Mutating a nanobody against the Ig-like domain of cytochrome c-type biogenesis protein H

The target, a bacterial cytochrome c-type biogenesis protein H Ig-like domain-containing protein: MKKVLAFLTLFIFSCQPVPKNVPIEKYRNQFIKGVVDVSAELKSKIPNGDHFLIISVRDLENPMPVAVLRVKNPKFPYNFKITGKNKIDNSRIMEGDVILTARVSRSPMAEAQKGDLLGSLQTKVGTQNNNILINAEVK

The starting nanobody (VHH, 116 residues): QLQLVESGGGLVQAGGSMRLSCAASGSVVDIYSGWHRQAPGKQRELVAAISNGGTNYDDSVKGRFTISRDNTKNTVYLQMNSLKVEDTAVYYCARLTVTRDFGLYWGQGTQVTVSS

Predicted complex (target, then binder):
């Protein structure tokens, strides 16, 4: 009963109707898997106290991320999986070419702060073995 | 606000070369710089990109196009060699920066027309 209701609830709550002509494969393939690591030069700059890893997925059609994963006090290298559950707008399909950004910050907030550590990777949704190297600092 | 100024488009014969430029109006740190194109009646597609993970090219342009960046001029380039009629499109520059917040910026587009 709960699994059936959860399925129907997800369909109702998460849906706009599927756009016509969107392959079912795109819905099945709404995931990205990979690893985040920090360059040797920046490892000493990882905060000693509470800190966060924020992994954001952006297509280039909207300045807002399509999906976000936040991790408190990550250990590197960090294995990640982003799925449709991480979407911030369930009416959008996470698909195609995307930019992953990985940010280490003392703040969990979306805005980058001075001293945050950053990495990026251009990839495609539905892939794995995505290696993101954090090798830049926000000035 | 950051402004992107694209230049270098126009008409060129098949087999020819052209360089597109995308200059930023201020000092920026890009975490992504890329060129996209849109042919009439088609979806916009990635052509070439620079990110922290390196460069990436669409298969249709590998070996012919080269993306590069000159940080002293805050400019991203697309060198296009061995141009084909199929490369005819409006070319757009996109840059994701951290100058303030994460900022996604698009150029206005520049037409590239390759004649046979």
């Amino acid at each position: 009963m709960k699994k059936v209701l959860a399925f129907l609830t997800l369909f109702i709550f998460s849906c706009q109707p599927v756009p016509k002509n969107v392959p079912i494969e795109k819905y099945r393939n709404q995931f990205i898997k990979g690893v985040v690591d920090v360059s040797a030069e920046l490892k000493s700059k990882i905060p000693n106290g509470d800190h966060f890893l924020i992994i954001s997925v952006r297509d280039l059609e909207n300045p807002m991320p399509v999906a976000v994963l936040r991790v408190k006090n990550p250990k590197f290298p960090y294995n990640f999986k982003i799925t449709g559950k991480n979407k911030i707008d369930n009416s959008r399909i996470m698909e195609g070419d995307v930019i992953l950004t990985a940010r280490v910050s003392r703040s969990p907030m979306a805005e980058a702060q001075k001293g945050d550590l950053l990495g990026s990777l251009q990839t495609k949704v539905g892939t794995q073995n995505n290696n993101i190297l954090i090798n830049a600092e926000v000035k | 606000q950051l402004q992107l100024v694209e230049s270098g488009g126009g008409l060129v014969q098949a087999g020819g070369s052209m360089r597109l430029s995308c200059a930023a109006s201020g000092s920026v740190v890009d975490i992504y710089s890329g060129w996209h194109r849109q042919a009439p009646g088609k979806q916009r597609e990635l052509v070439a990109a620079i990110s922290n993970g390196g460069t990436n090219y669409d298969d249709s342009v590998k070996g012919r196009f080269t993306i590069s960046r000159d940080n002293t001029k805050n400019t991203v380039y697309l060198q296009m060699n061995s141009l084909k009629v199929e490369d005819t499109a409006v070319y757009y520059c996109a840059r994701l920066t951290v100058t303030r917040d994460f900022g996604l910026y698009w150029g206005q587009g520049t037409q590239v027309t390759v004649s046979s």

Residues are numbered sequentially along each chain, not by an antibody scheme. The site is mostly beta sheet, including target R58, I99, L118 through Q122, L133 and N135, with loops at L60 through P63 and A110 through A112. At the start, the binder's CDR1 and CDR2 meet the strand around target S120, while CDR3 and several framework residues cover the area around target R58, L60 and I99. Every structure and outcome here is computed, and none is measured in a lab. Each trial is compared with the reference, meaning the best design so far.

1. Let's talk about G53S in CDR2. It is predicted to help binding. The glycine only grazes target S120, whereas serine makes a backbone-to-backbone hydrogen bond with it, bonds through its hydroxyl to the backbones of target S120 and L133, and rests against L121. Binder S51 and N56 also gain contacts along that strand, though F102 loses target A112. A small hydroxyl seems well suited to bridging these backbone groups. G53S joins the reference.

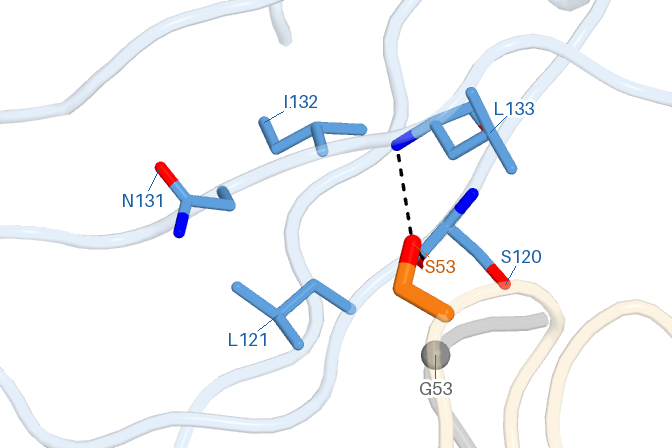
G53S beside target S120, L121 and L133, with the old side chain gray, the new one orange and target residues blue. Here and below, any dashes link polar atoms that lie close in one sampled model; the discussion ignores those that don't recur across predictions.

2. When N52S is introduced into the reference, predicted binding is greatly weakened. This CDR2 asparagine lies against target G119 and S120 and hydrogen-bonds to S120 and N135. With serine, the nanobody docks differently, and position 52 merely brushes target S56, T101 and A110. The amide's reach and its ability to both donate and accept bonds probably help fix the pose.

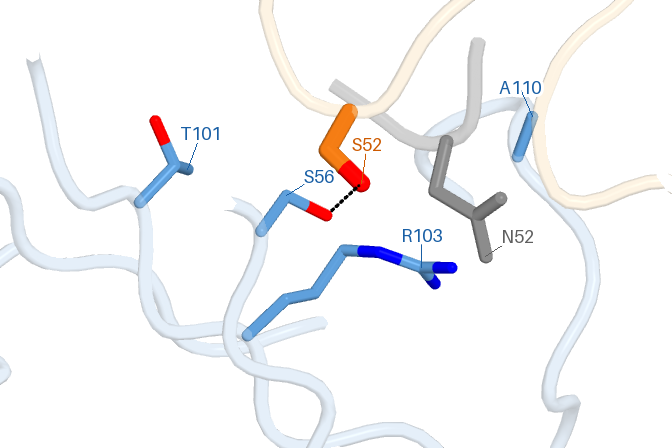
N52S near target S56, T101 and A110, with the reference laid onto the variant's pose.

3. So, the L96W variant versus the reference: the variant is expected to bind far more weakly. L96, in CDR3, nestles against target R58 and I99, and with tryptophan no reliable docking emerges. The indole may be too large for a space that leucine fills comfortably.

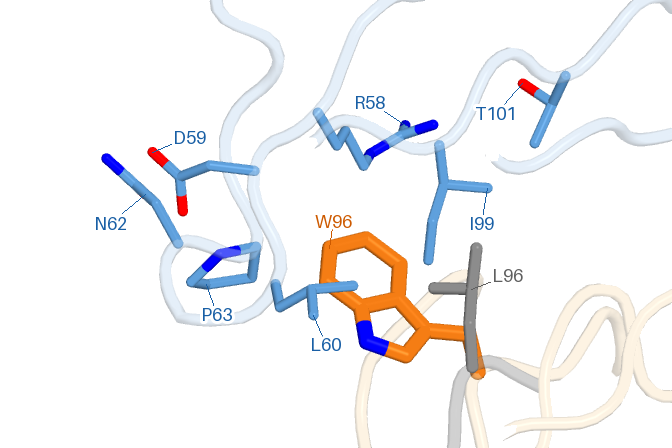
L96W among target R58, L60, I99 and T101.

4. With I31L in place in CDR1, the binder is predicted to bind better. In the reference, I31 offers just a backbone hydrogen bond to target S120. Leucine keeps that bond and adds packing against target L118 and S120, contacts isoleucine makes in the starting design, although binder V98 loses L118. Moving the branch point away from the backbone may give a better fit on the sheet. The reference now carries G53S and I31L.

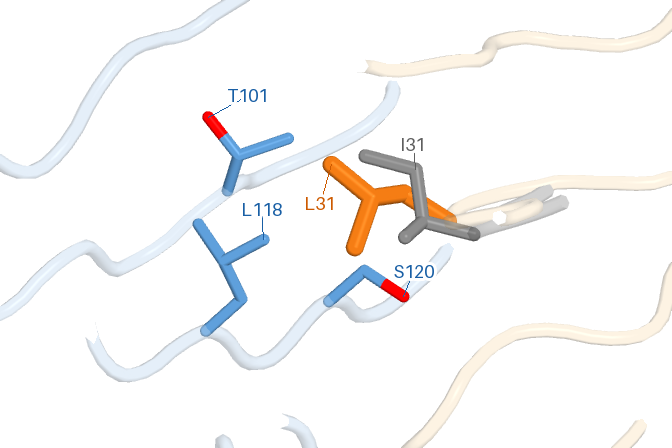
I31L beside target T101, L118 and S120.

5. Consider G103P in CDR3, which sharply worsens modelled binding. Glycine only skims target P63, and proline makes no lasting contact. Nearby, binder L104 loses target N62 and P63, and binder L96 loses I99. New contacts from binder V98 and F102 do not compensate. Proline's constrained backbone likely reshapes the loop and displaces its neighbors.

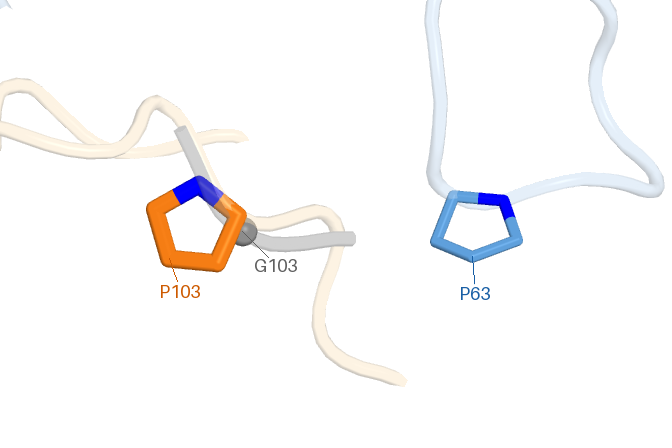
G103P next to target P63.

6. Let's talk about L104F, also in CDR3. It badly hurts predicted binding. Leucine lies along the target loop, touching L60, E61, N62 and P63, while the phenylalanine variant cannot be placed with confidence. Both residues are hydrophobic, so the ring's size or flat shape is the likely problem.

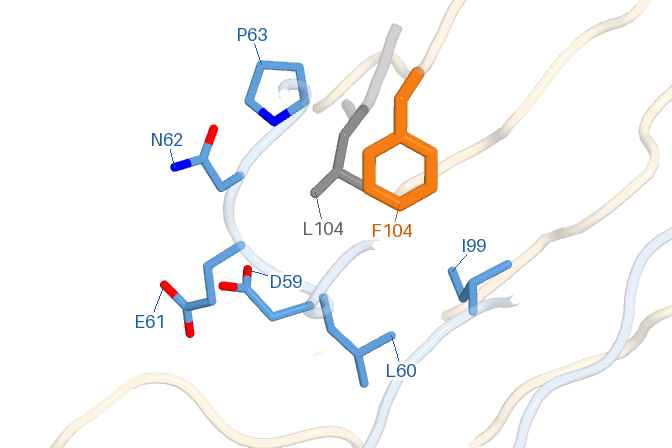
L104F at the target loop from L60 to P63.

7. When S53E goes into the reference, computed binding falls steeply. Serine's bonds to the backbones of target S120 and L133 give way to an uncertain docking. Glutamate is longer and charged, and its carboxylate cannot donate a hydrogen bond, which plausibly makes it a poor match here.

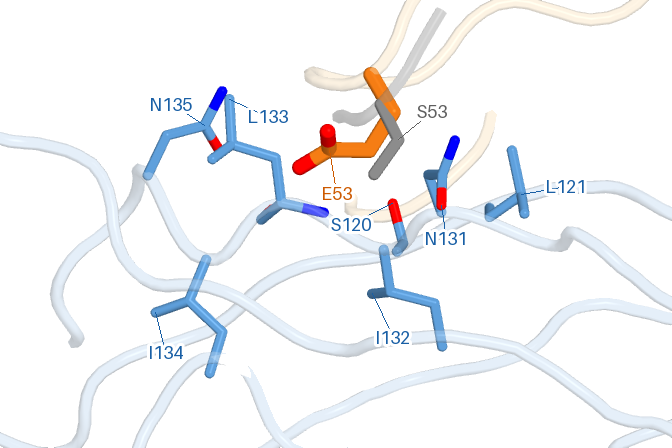
S53E laid onto the reference pose, near target S120, L121 and L133.

8. So, N52S again, now versus the reference containing L31: the variant is predicted to bind much more weakly. Serine still touches target G119 and keeps bonds from its own backbone to S120 and N135. However, the amide's bonds to those two side chains are replaced by bonds to the backbones of target S120 and L133. The pose shifts, separating binder L46, A49 and L96 from target D97, Q122 and I99, respectively. The shorter residue apparently finds local partners at the expense of the wider fit.

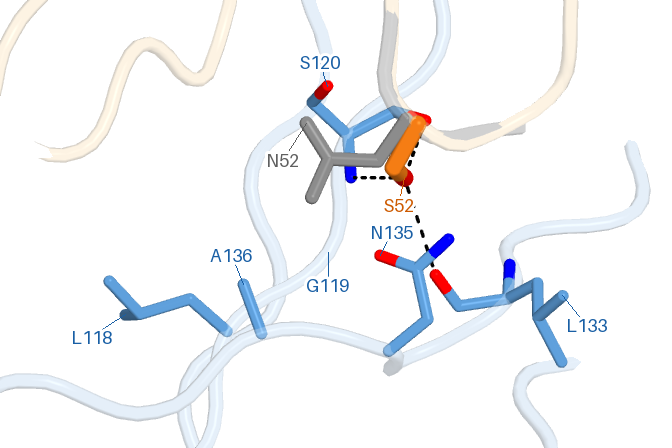
N52S among target G119, S120, L133 and N135.

9. With the reversion S53G in place, expected binding is far worse. Glycine retains the backbone-to-backbone bond with target S120, but the hydroxyl's bonds and the contact with target L121 disappear, and binder L104 loses N62. This suggests that the serine side chain itself matters, beyond the backbone pairing.

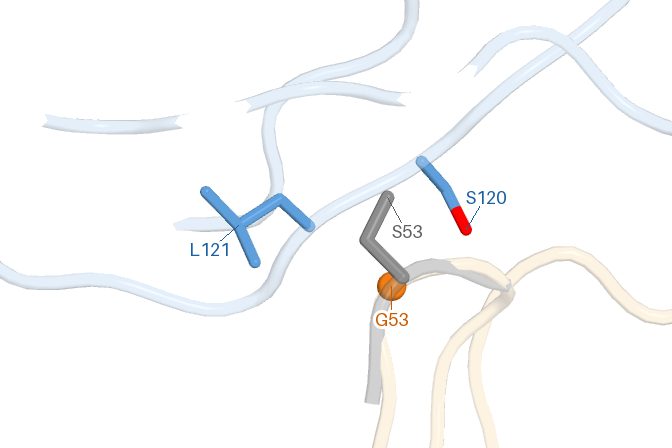
S53G beside target S120 and L121, with the reference laid onto the variant's pose.

10. Consider S53Y, which greatly reduces predicted binding. Where serine bridges target S120 and L133, tyrosine yields no convincing complex. It also has a hydroxyl, but the ring presumably holds it too far out to make the same bonds.

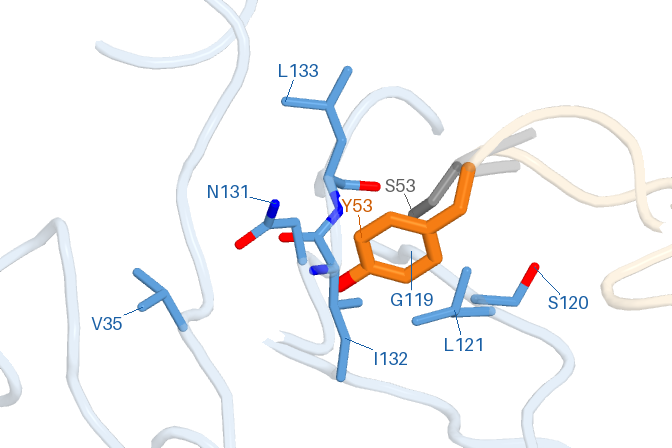
S53Y laid onto the reference pose, near target S120, L121 and L133.

11. Let's talk about L31Q. It severely hurts modelled binding. Leucine sits against target L118 and S120, and with glutamine the docking becomes unreliable. A polar amide is probably a poor substitute for hydrocarbon next to target L118.

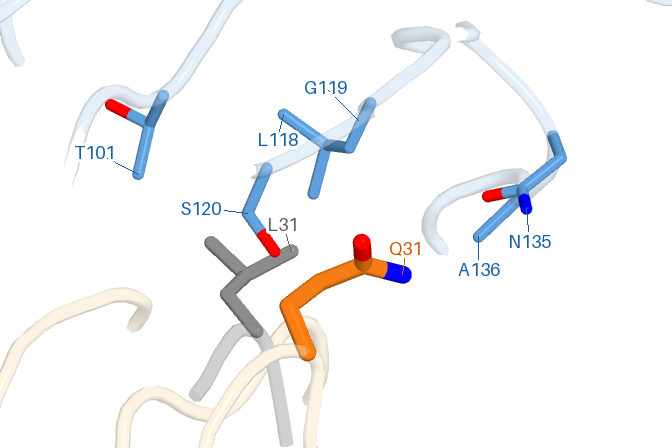
L31Q near target L118, G119 and S120.

12. When S51Y is introduced into CDR2, predicted binding is much weakened. Serine touches target S120 and L121 and hydrogen-bonds to the backbone of Q122. Tyrosine touches all three but lacks that bond. Binder S53 also loses its backbone pairing with target S120 and its contact with L121, and binder A49 loses Q122. Despite some added CDR3 contacts, the ring seems to pry CDR2 off the strand.

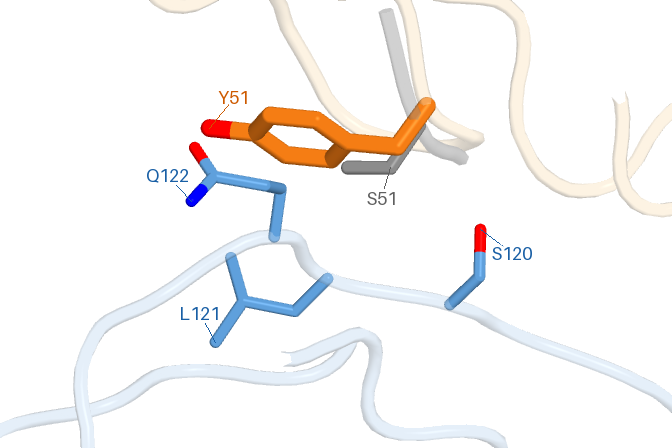
S51Y along target S120, L121 and Q122.

13. So, S53R versus the reference: the variant is computed to bind far more weakly. No dependable pose replaces the one in which serine bonds to target S120 and L133. Since glutamate, tyrosine and arginine all fare poorly, limited room is a likelier explanation than charge, while the glycine result points to a need for the hydroxyl.

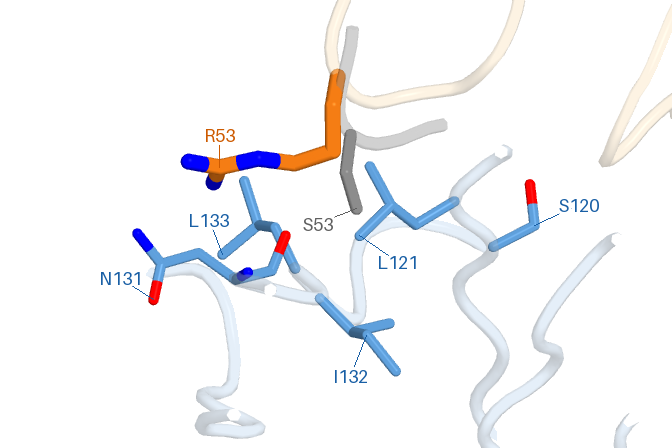
S53R near target S120, L121, N131 and L133.

14. With F102I in place in CDR3, the binder is predicted to bind much worse. Both side chains lean on target R58, so that contact does not explain the drop. Binder R100 loses its backbone pairing with target A112 and binder L104 loses N62, while binder V98 regains L118. The beta-branched residue may alter how the loop sits.

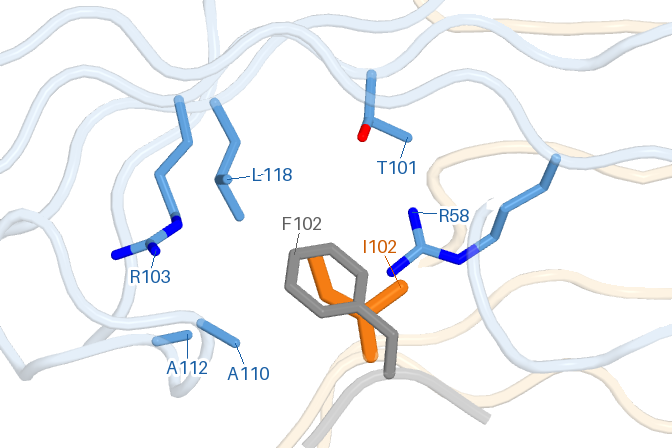
F102I among target R58, R103, A112 and L118.

15. Consider L31Y, which strongly worsens expected binding. Leucine's fit against target L118 and S120 gives way to a complex with no clear arrangement. Alongside isoleucine and glutamine, this suggests that the position is sensitive to shape and size as well as polarity.

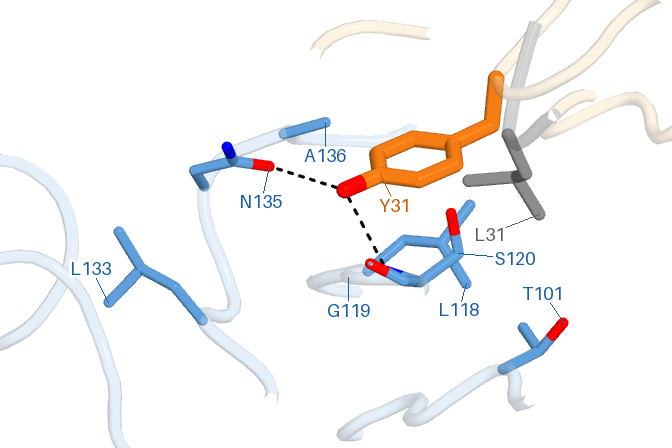
L31Y near target L118, S120 and N135.

16. Let's talk about Y32I in CDR1. It is predicted to hurt binding a great deal. Tyrosine spans target L60, I99 and Q122, and the isoleucine variant finds no trustworthy placement. A shorter aliphatic side chain probably cannot cover both the hydrophobic pair and the polar glutamine.

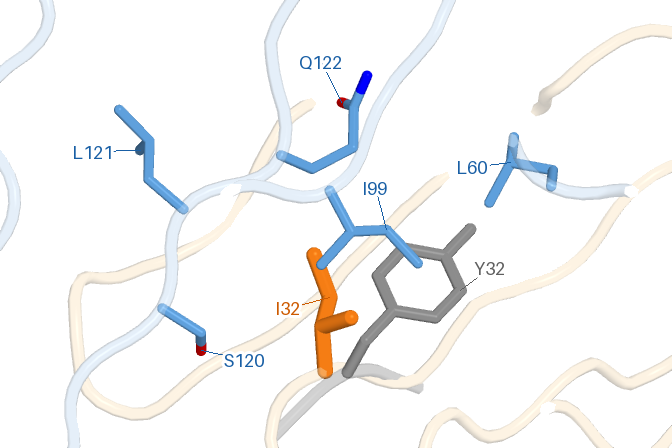
Y32I laid onto the reference pose, near target L60, I99 and Q122.

The best design overall carries G53S and I31L. Its interface is modelled with confidence, and its predicted binding is far better than that of the start.

Final sequence: QLQLVESGGGLVQAGGSMRLSCAASGSVVDLYSGWHRQAPGKQRELVAAISNSGTNYDDSVKGRFTISRDNTKNTVYLQMNSLKVEDTAVYYCARLTVTRDFGLYWGQGTQVTVSS

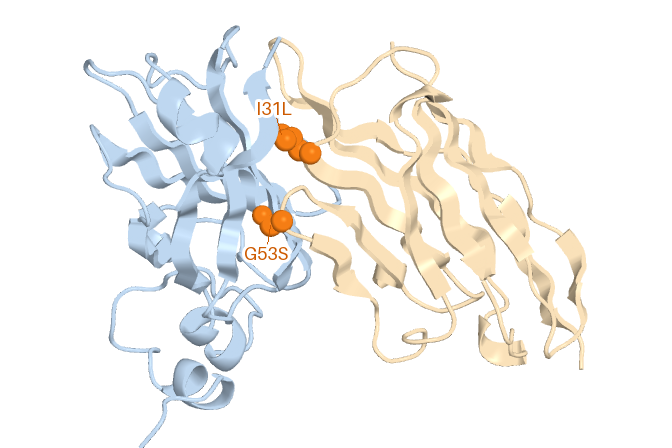
The whole final complex, with the target pale blue, the binder pale orange and the I31L and G53S side chains as orange spheres.

What does this target want from a binder? The predictions favor compact polar residues in CDR2, with binder S51, N52 and S53 forming a hydrogen-bond network to target S120, Q122, L133 and N135. Beside that network they favor closely fitted packing: leucine at binder position 31 against target L118, tyrosine at 32 across L60, I99 and Q122, leucine at 96 and phenylalanine at 102 against R58, and leucine at 104 along the L60 to P63 loop. Binder framework residues H36, L46 and W106 also make contacts, but no trial tests them.

The predictions argue against bulky residues at binder positions 51 and 53, removing the hydroxyl at 53, and shortening N52 to serine. They also disfavor aromatic replacements for the leucines at 31, 96 and 104, glutamine at 31, isoleucine in place of the rings at 32 and 102, and proline at 103. Check the whole interface after each mutation, because a residue can keep its own contacts while its neighbors lose theirs.